Engineer: The target is an archaeal nucleoside-diphosphate kinase: MEFTFVYIKPDAVSRKVAHDVLQDLLDNGIEILRIKVKKMSLEEAEKLYEMHKGKDFYEALLKYVTSDKVVLMKAYGKNIVKRVREVIGATDPSKAKEGTIRRKYGIGLKDGIIYNAIHAADSIENAEREAKIFFEY

The starting nanobody is: QVQLQESGGGLVQPGGSLRLSCIASGRMEKVTLEGWFRQVPGKERTFVSGIWINSHSNYYVNSVKGRFTISRDRAKNTVYLQMNSLKPEDTAVYYCAAYPGEDLDMYWGQGTQVTVSS

Predicted complex (target, then binder):
């Protein structure tokens, strides 16, 4: 059994669809161990996106992810990293399969930022690293 | 500081009903989410149902949808979980939980046992 890190992004929260996104995860059988609802601090955003430091879009990304409350979660289960990524769909909402969260609630790319409603860790290693930023063990 | 006190657990036959209550006290103005988690021995404590304090949004895991109803009495700072059509699979310790916001961890009650058995 493993866990993954998931968070509902500010664009979904500000459009008042965070409820629908969360319920869609639950309807797909995703089990949740922890939930936090908060505005991400600058320090947390810098840690989360440290691999993008120095890129042209970095400052805009930090401004975006700290712009409103987010819903942070640890999800749990067998193959949960892969399962959640299948539920949420491709990063680009226009390429996400029908029925996935990003297809339903994602907007698209604007000014170098992808507004795709939700983030999920892409590996077990990243799930552990990302979760440690927001959750104590 | 938020303190949570559960009540309403017990032994019930399959198909029966129970209503869990969770009375919250303390600094509630920053609490953004209240809800219920449950734990079967040897497994993780997992989310069952929740309510956002500042909205009308309720959440349910698929296995309880249509059978459980969460509600909140703001005057009493009490969250209820009405559990209908109970199944043996619902047997667990139920924990009330609240997220007070900011960088604080979730607050938990002490848990109340629900046992569904003939």
């Amino acid at each position: 059994m493993e866990f993954t890190f998931v968070y509902i992004k500010p664009d979904a929260v500000s459009r008042k669809v965070a409820h629908d996104v969360l319920q869609d995860l639950l309807d797909n059988g995703i089990e949740i161990l922890r939930i936090k609802v908060k505005k991400m601090s600058l320090e947390e955003a810098e840690k989360l996106y440290e691999m993008h430091k120095g890129k042209d879009f970095y400052e805009a990304l930090l401004k975006y992810v700290t712009s409103d409350k987010v819903v942070l979660m640890k999800a749990y289960g067998k193959n949960i990293v892969k399962r959640v990524r299948e539920v949420i769909g491709a990063t680009d909402p226009s390429k996400a399969k029908e029925g996935t969260i990003r297809r339903k609630y994602g907007i698209g790319l604007k000014d170098g930022i992808i507004y795709n409603a939700i983030h999920a860790a892409d590996s077990i290693e990243n799930a552990e690293r990302e979760a440690k930023i927001f959750f104590e063990y | 500081q938020v303190q949570l006190q559960e009540s309403g657990g017990g032994l019930v036959q399959p198909g029966g009903s129970l209503r869990l209550s969770c009375i919250a006290s303390g600094r509630m103005e920053k609490v953004t989410l209240e809800g219920w988690f449950r734990q079967v021995p040897g497994k993780e404590r997992t989310f069952v149902s929740g309510i956002w304090i500042n909205s009308h949004s309720n959440y349910y895991v698929n296995s309880v949808k249509g059978r459980f109803t969460i509600s909140r009495d703001r005057a009493k700072n009490t969250v209820y979980l009405q559990m209908n059509s109970l199944k043996p699979e619902d047997t667990a310790v139920y924990y009330c939980a609240a997220y007070p916001g900011e960088d604080l961890d979730m607050y938990w009650g002490q848990g109340t046992q629900v046992t569904v058995s003939s």

Analyst: All the structures and binding effects here come from computation, not measurement.

Engineer: What's the likely effect of L33F/S57N in the first trial?

Analyst: Likely no real change, so the parent sequence stays. Counting sequentially along each chain, binder position 33 in CDR1 rests against target Ile35, and 57 in CDR2 against target His19. Both replacements keep those partners, so the larger side chains find nothing new.

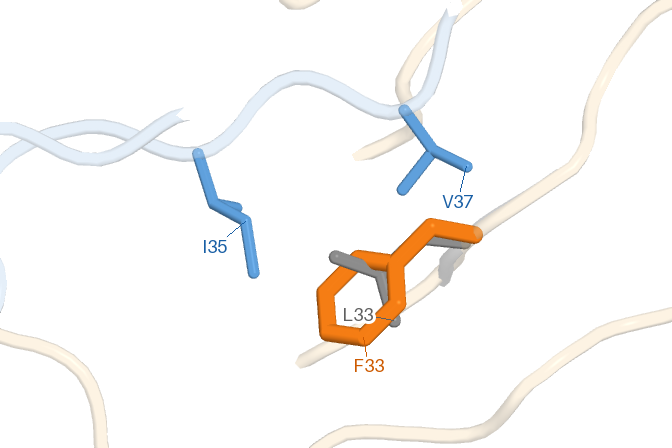
L33F beside target Ile35 and Val37, with the old side chain gray, the new one orange and target residues blue. Only one of the repeated predictions is pictured each time, with dashes for its possible hydrogen bonds; the discussion ignores those that don't recur across predictions.

Engineer: In which direction does S57Y/D103W push binding?

Analyst: Nowhere, by prediction, and neither is kept. Tyr57 still meets target His19. In CDR3, Asp103 forms a salt bridge with target Lys38 but sits near the like-charged target Glu44. Tryptophan removes both attraction and repulsion, which may offset each other.

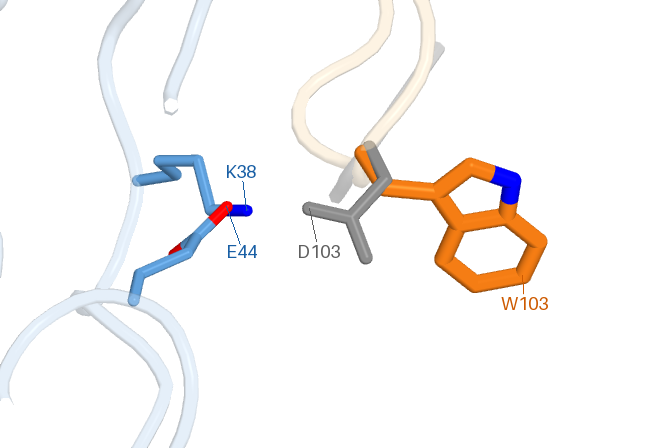
D103W with target Lys38 and Glu44.

Engineer: Is G101E/D103S predicted to improve on the parent sequence?

Analyst: No, it's roughly equal and is set aside. Gly101 only grazes target Val37, whereas glutamate pairs with target Lys69. Ser103 gives up the Lys38 salt bridge and makes a backbone hydrogen bond to target Lys36. Trading one charge pair for another may simply break even.

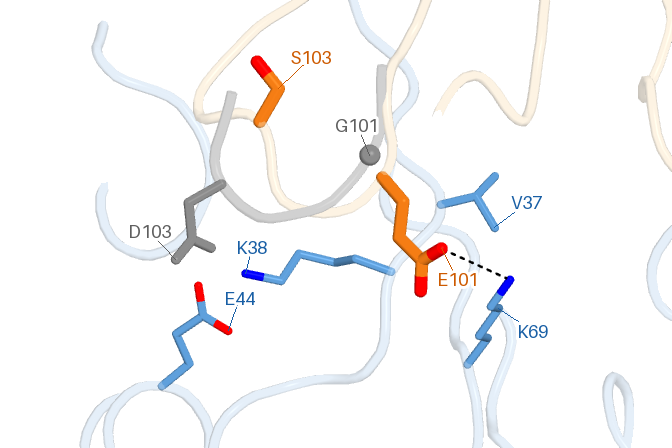
G101E/D103S with target Val37, Lys38, Glu44 and Lys69.

Engineer: What should we expect from N54V/Y99I?

Analyst: Likely a large gain in binding, making this the parent sequence. CDR2 position 54 has no stable target contact before or after. In CDR3, Tyr99 lies against target Lys36 and Val37; isoleucine also reaches Ile35, and binder Glu102 gains a backbone hydrogen bond with Val37. A compact hydrophobic side chain plausibly seats the loop better on this strand, though neither replacement is tested alone.

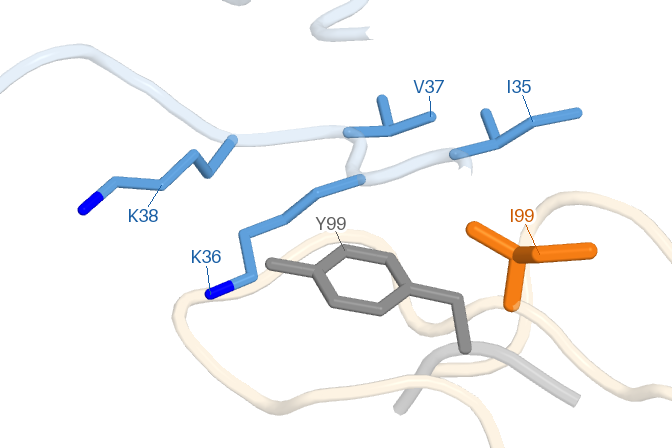
Y99I with target Ile35, Lys36, Val37 and Lys38.

Engineer: Which way does I99N/P100Y move binding?

Analyst: Downward in the prediction, so both are dropped. Asn99 hydrogen-bonds to the backbone of target Val37 but loses isoleucine's packing against Ile35 and Val37, and binder Glu102 loses its backbone bond. Tyr100 finds no lasting contact where proline brushes Val37. Lost hydrophobic packing or a looser loop could each be responsible.

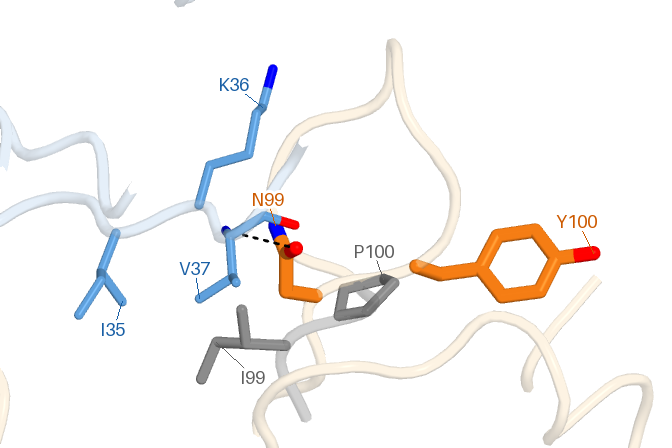
I99N/P100Y with target Ile35, Lys36 and Val37.

Engineer: Does S57L/L104D come out ahead of the parent sequence?

Analyst: Yes, it's a predicted improvement, and both carry forward. Leu57 meets target His19 as serine does, and CDR3 position 104 just skims target Lys36 either way. Leucine offers more nonpolar surface and aspartate could suit the nearby lysines, but the contacts don't explain the gain.

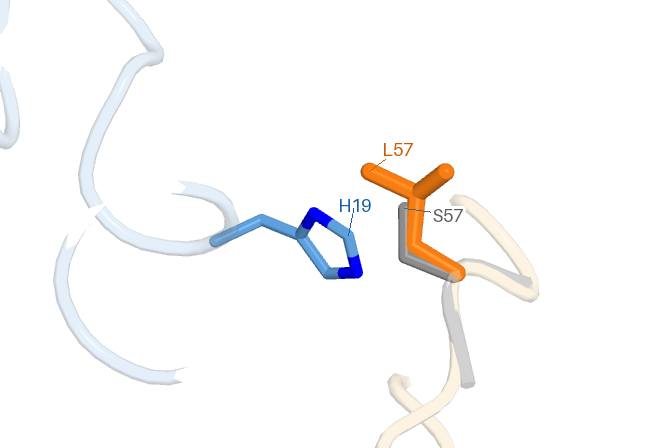
S57L beside target His19.

Engineer: What's the likely effect of N58D/D104E?

Analyst: Likely no real change, and the parent sequence stands. CDR2 position 58 bonds to target His19 through its backbone, which either residue can supply. The longer Glu104 still hardly reaches target Lys36, although binder Asp103 gains a salt bridge there.

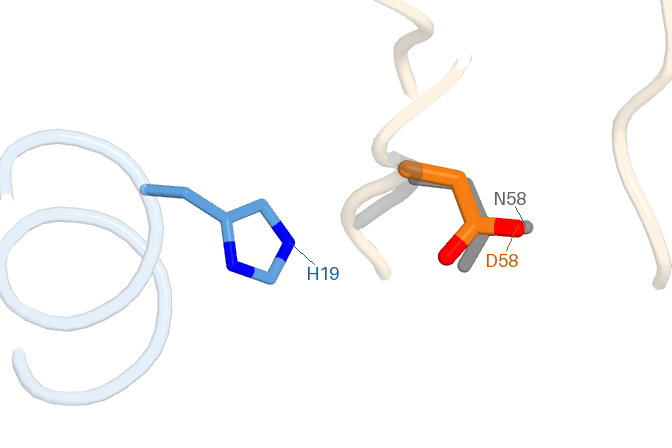
N58D beside target His19.

Engineer: In which direction does P100I/E102R push binding?

Analyst: Sharply downward, as modelled, so it's discarded. Ile100 touches target Val37 as lightly as proline does, while Arg102 loses glutamate's backbone bond to it. Binder Gly101 and Asp103 lose their links to target Lys69 and Lys38, and Asn58 its bond to His19. Removing proline may unsettle the loop, and arginine may be unwelcome among the target's lysines.

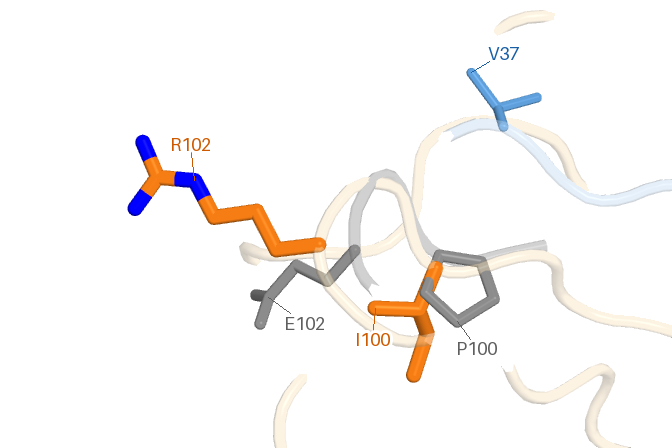
P100I/E102R beside target Val37.

Engineer: Is P100Y/M106E expected to beat the parent sequence?

Analyst: No, it's a predicted step backward and isn't kept. In CDR3, Met106 lies against target Arg34 and Ile35; glutamate instead forms a salt bridge with Arg34. Tyr100 adds no contact, and although binder Asp104 gains salt bridges, positions 101 to 103 again lose their bonds to the target. That recurring pattern suggests Pro100 holds the loop in shape.

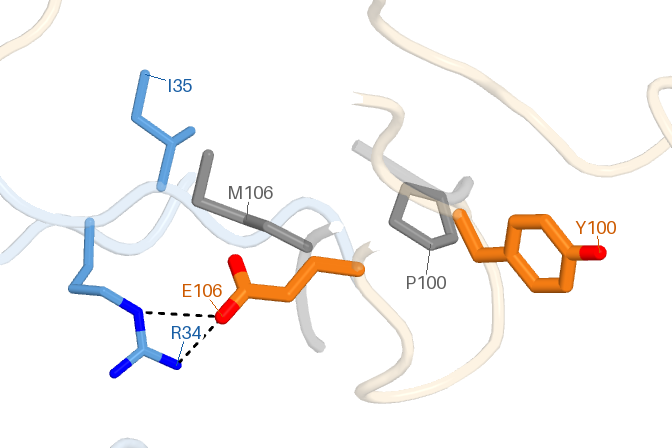
P100Y/M106E with target Arg34 and Ile35.

Engineer: What's the likely result of Y59N/M106E?

Analyst: Likely a gain in binding, and it becomes the parent sequence. In CDR2, Tyr59 lies along the target helix at His19, Leu22, Gln23 and Leu26. Asparagine keeps both leucine contacts and hydrogen-bonds to Gln23 and the His19 backbone, suiting this partly polar surface. Glu106 packs against target Arg34 and pairs with its charge. Either replacement could help, and the previous loss now looks more attributable to P100Y.

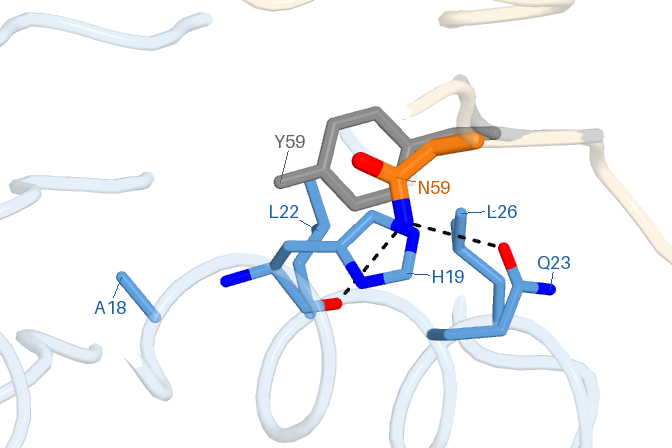
Y59N with target Ala18, His19, Leu22, Gln23 and Leu26.

Engineer: Where does L57T/D104S take binding?

Analyst: It's predicted to stay put, as does the parent sequence. Thr57 keeps the contact with target His19, though binder Asn58 loses its bond there. Asp104 has no settled contact by now, and serine only brushes target Lys36. Neither leucine nor the negative charge appears essential.

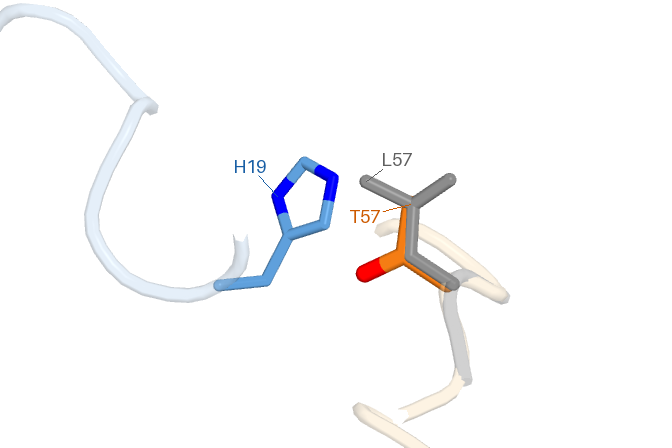
L57T beside target His19.

Engineer: Is N59H/G101Y a predicted improvement?

Analyst: No, it's about level, so neither is adopted. His59 covers the same stretch of target helix and keeps the Gln23 hydrogen bond, but not the one to the His19 backbone. Tyr101 lies against target Val37, Lys38 and Lys69, which glycine scarcely touches, yet the added contact brings no net benefit.

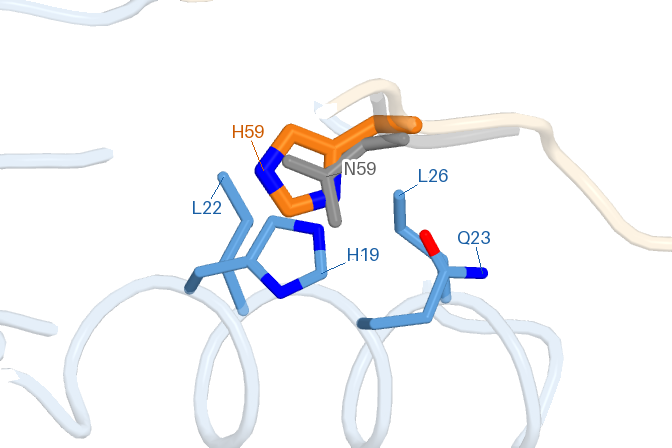
N59H with target His19, Leu22, Gln23 and Leu26.

Engineer: What's the likely effect of L33F/L57F?

Analyst: Likely little difference, and the parent sequence remains. Phe33 exchanges leucine's contact with target Ile35 for one with Leu22, one hydrophobic partner for another. Phe57 stays against target His19, while binder Asn58 loses its bond there. Again, aromatic bulk at these positions seems to add nothing.

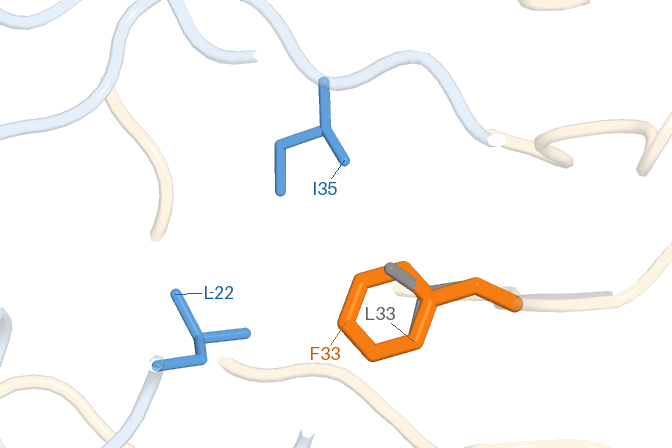
L33F with target Leu22 and Ile35.

Engineer: In which direction does G101Y/D104N push binding?

Analyst: Neither way in the model, so both are left out. Tyr101 again turns glycine's glancing contacts with target Val37, Lys38 and Lys69 into packing, and Asn104 merely skims target Lys36. The contacts don't reveal why covering more surface fails to help.

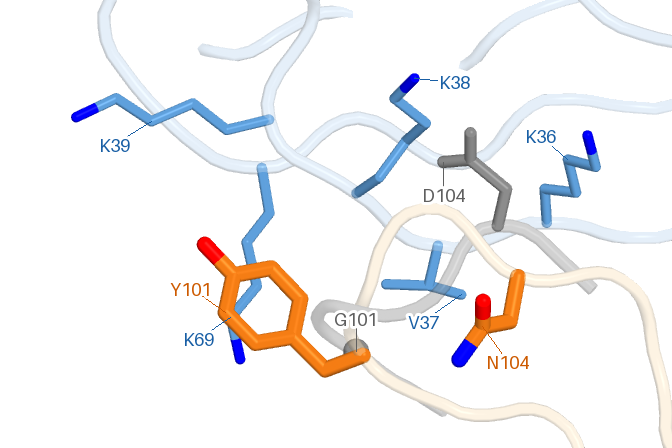
G101Y/D104N with target Lys36, Val37, Lys38, Lys39 and Lys69.

Engineer: Does G101V/D104E improve on the parent sequence?

Analyst: No, predicted binding is roughly equal, and nothing carries forward. Like glycine, Val101 only grazes target Val37 and Lys69. Glu104 just reaches target Lys36, where aspartate has no firm contact. Both positions seem to be peripheral.

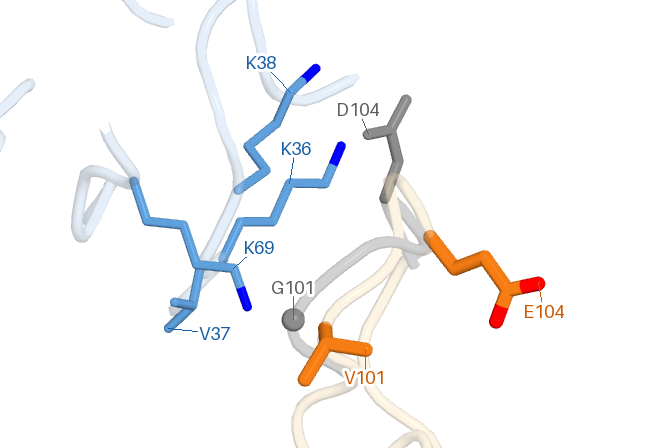
G101V/D104E with target Lys36, Val37, Lys38 and Lys69.

Engineer: What should we expect from D104Y/E106F?

Analyst: Likely a loss in binding, so the parent sequence is retained. Position 104 makes no stable contact with either side chain. Phe106 lies against target Arg34 and Ile35 but cannot form glutamate's salt bridge, and binder Phe37 loses contact with Ile35. The missing charge pair is a plausible cause, though Tyr104 may contribute.

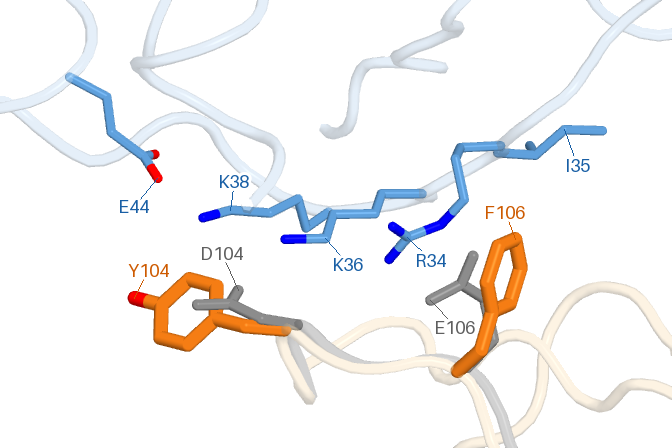
D104Y/E106F with target Arg34, Ile35, Lys36, Lys38 and Glu44.

Engineer: Which design is best overall?

Analyst: The one carrying N54V/S57L/Y59N/Y99I/L104D/M106E, predicted to bind far better than the start, with a confidently modelled interface: QVQLQESGGGLVQPGGSLRLSCIASGRMEKVTLEGWFRQVPGKERTFVSGIWIVSHLNNYVNSVKGRFTISRDRAKNTVYLQMNSLKPEDTAVYYCAAIPGEDDDEYWGQGTQVTVSS

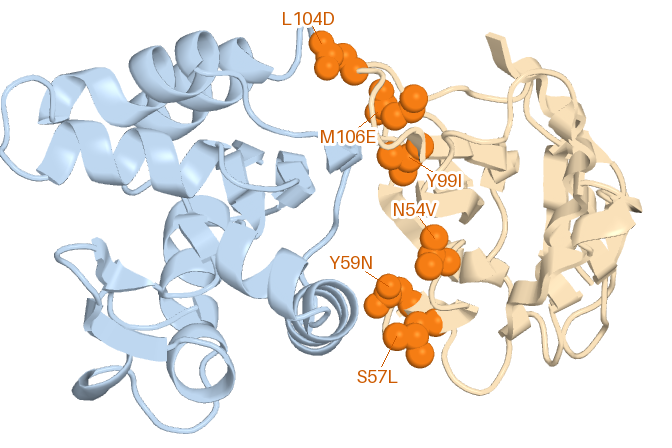
The final complex, with the target pale blue, the binder pale orange and side chains that differ from the start as orange spheres.

Engineer: What does this target want from a binder?

Analyst: The predictions favor hydrophobic cover for the target strand around Ile35 and Val37, supplied by binder Leu33, Phe37, Phe47, Trp52 and a compact Ile99. For the strand's positive charges they favor acidic partners: binder Glu106 for Arg34 and Asp105 for Lys36.

Along the target helix, they favor a hydrogen-bonding asparagine or histidine at binder position 59, with the binder's Tyr60 backbone bonding to Gln23 and its Lys65 pairing with Asp27. The binder's framework also contributes Glu44, against target Leu33 and Tyr76. Binder positions 57, 101 and 104 accept varied side chains.

Because every replacement comes paired, individual effects remain inferences, but the predictions argue against replacing binder Pro100, or putting asparagine at 99, arginine at 102 or phenylalanine at 106.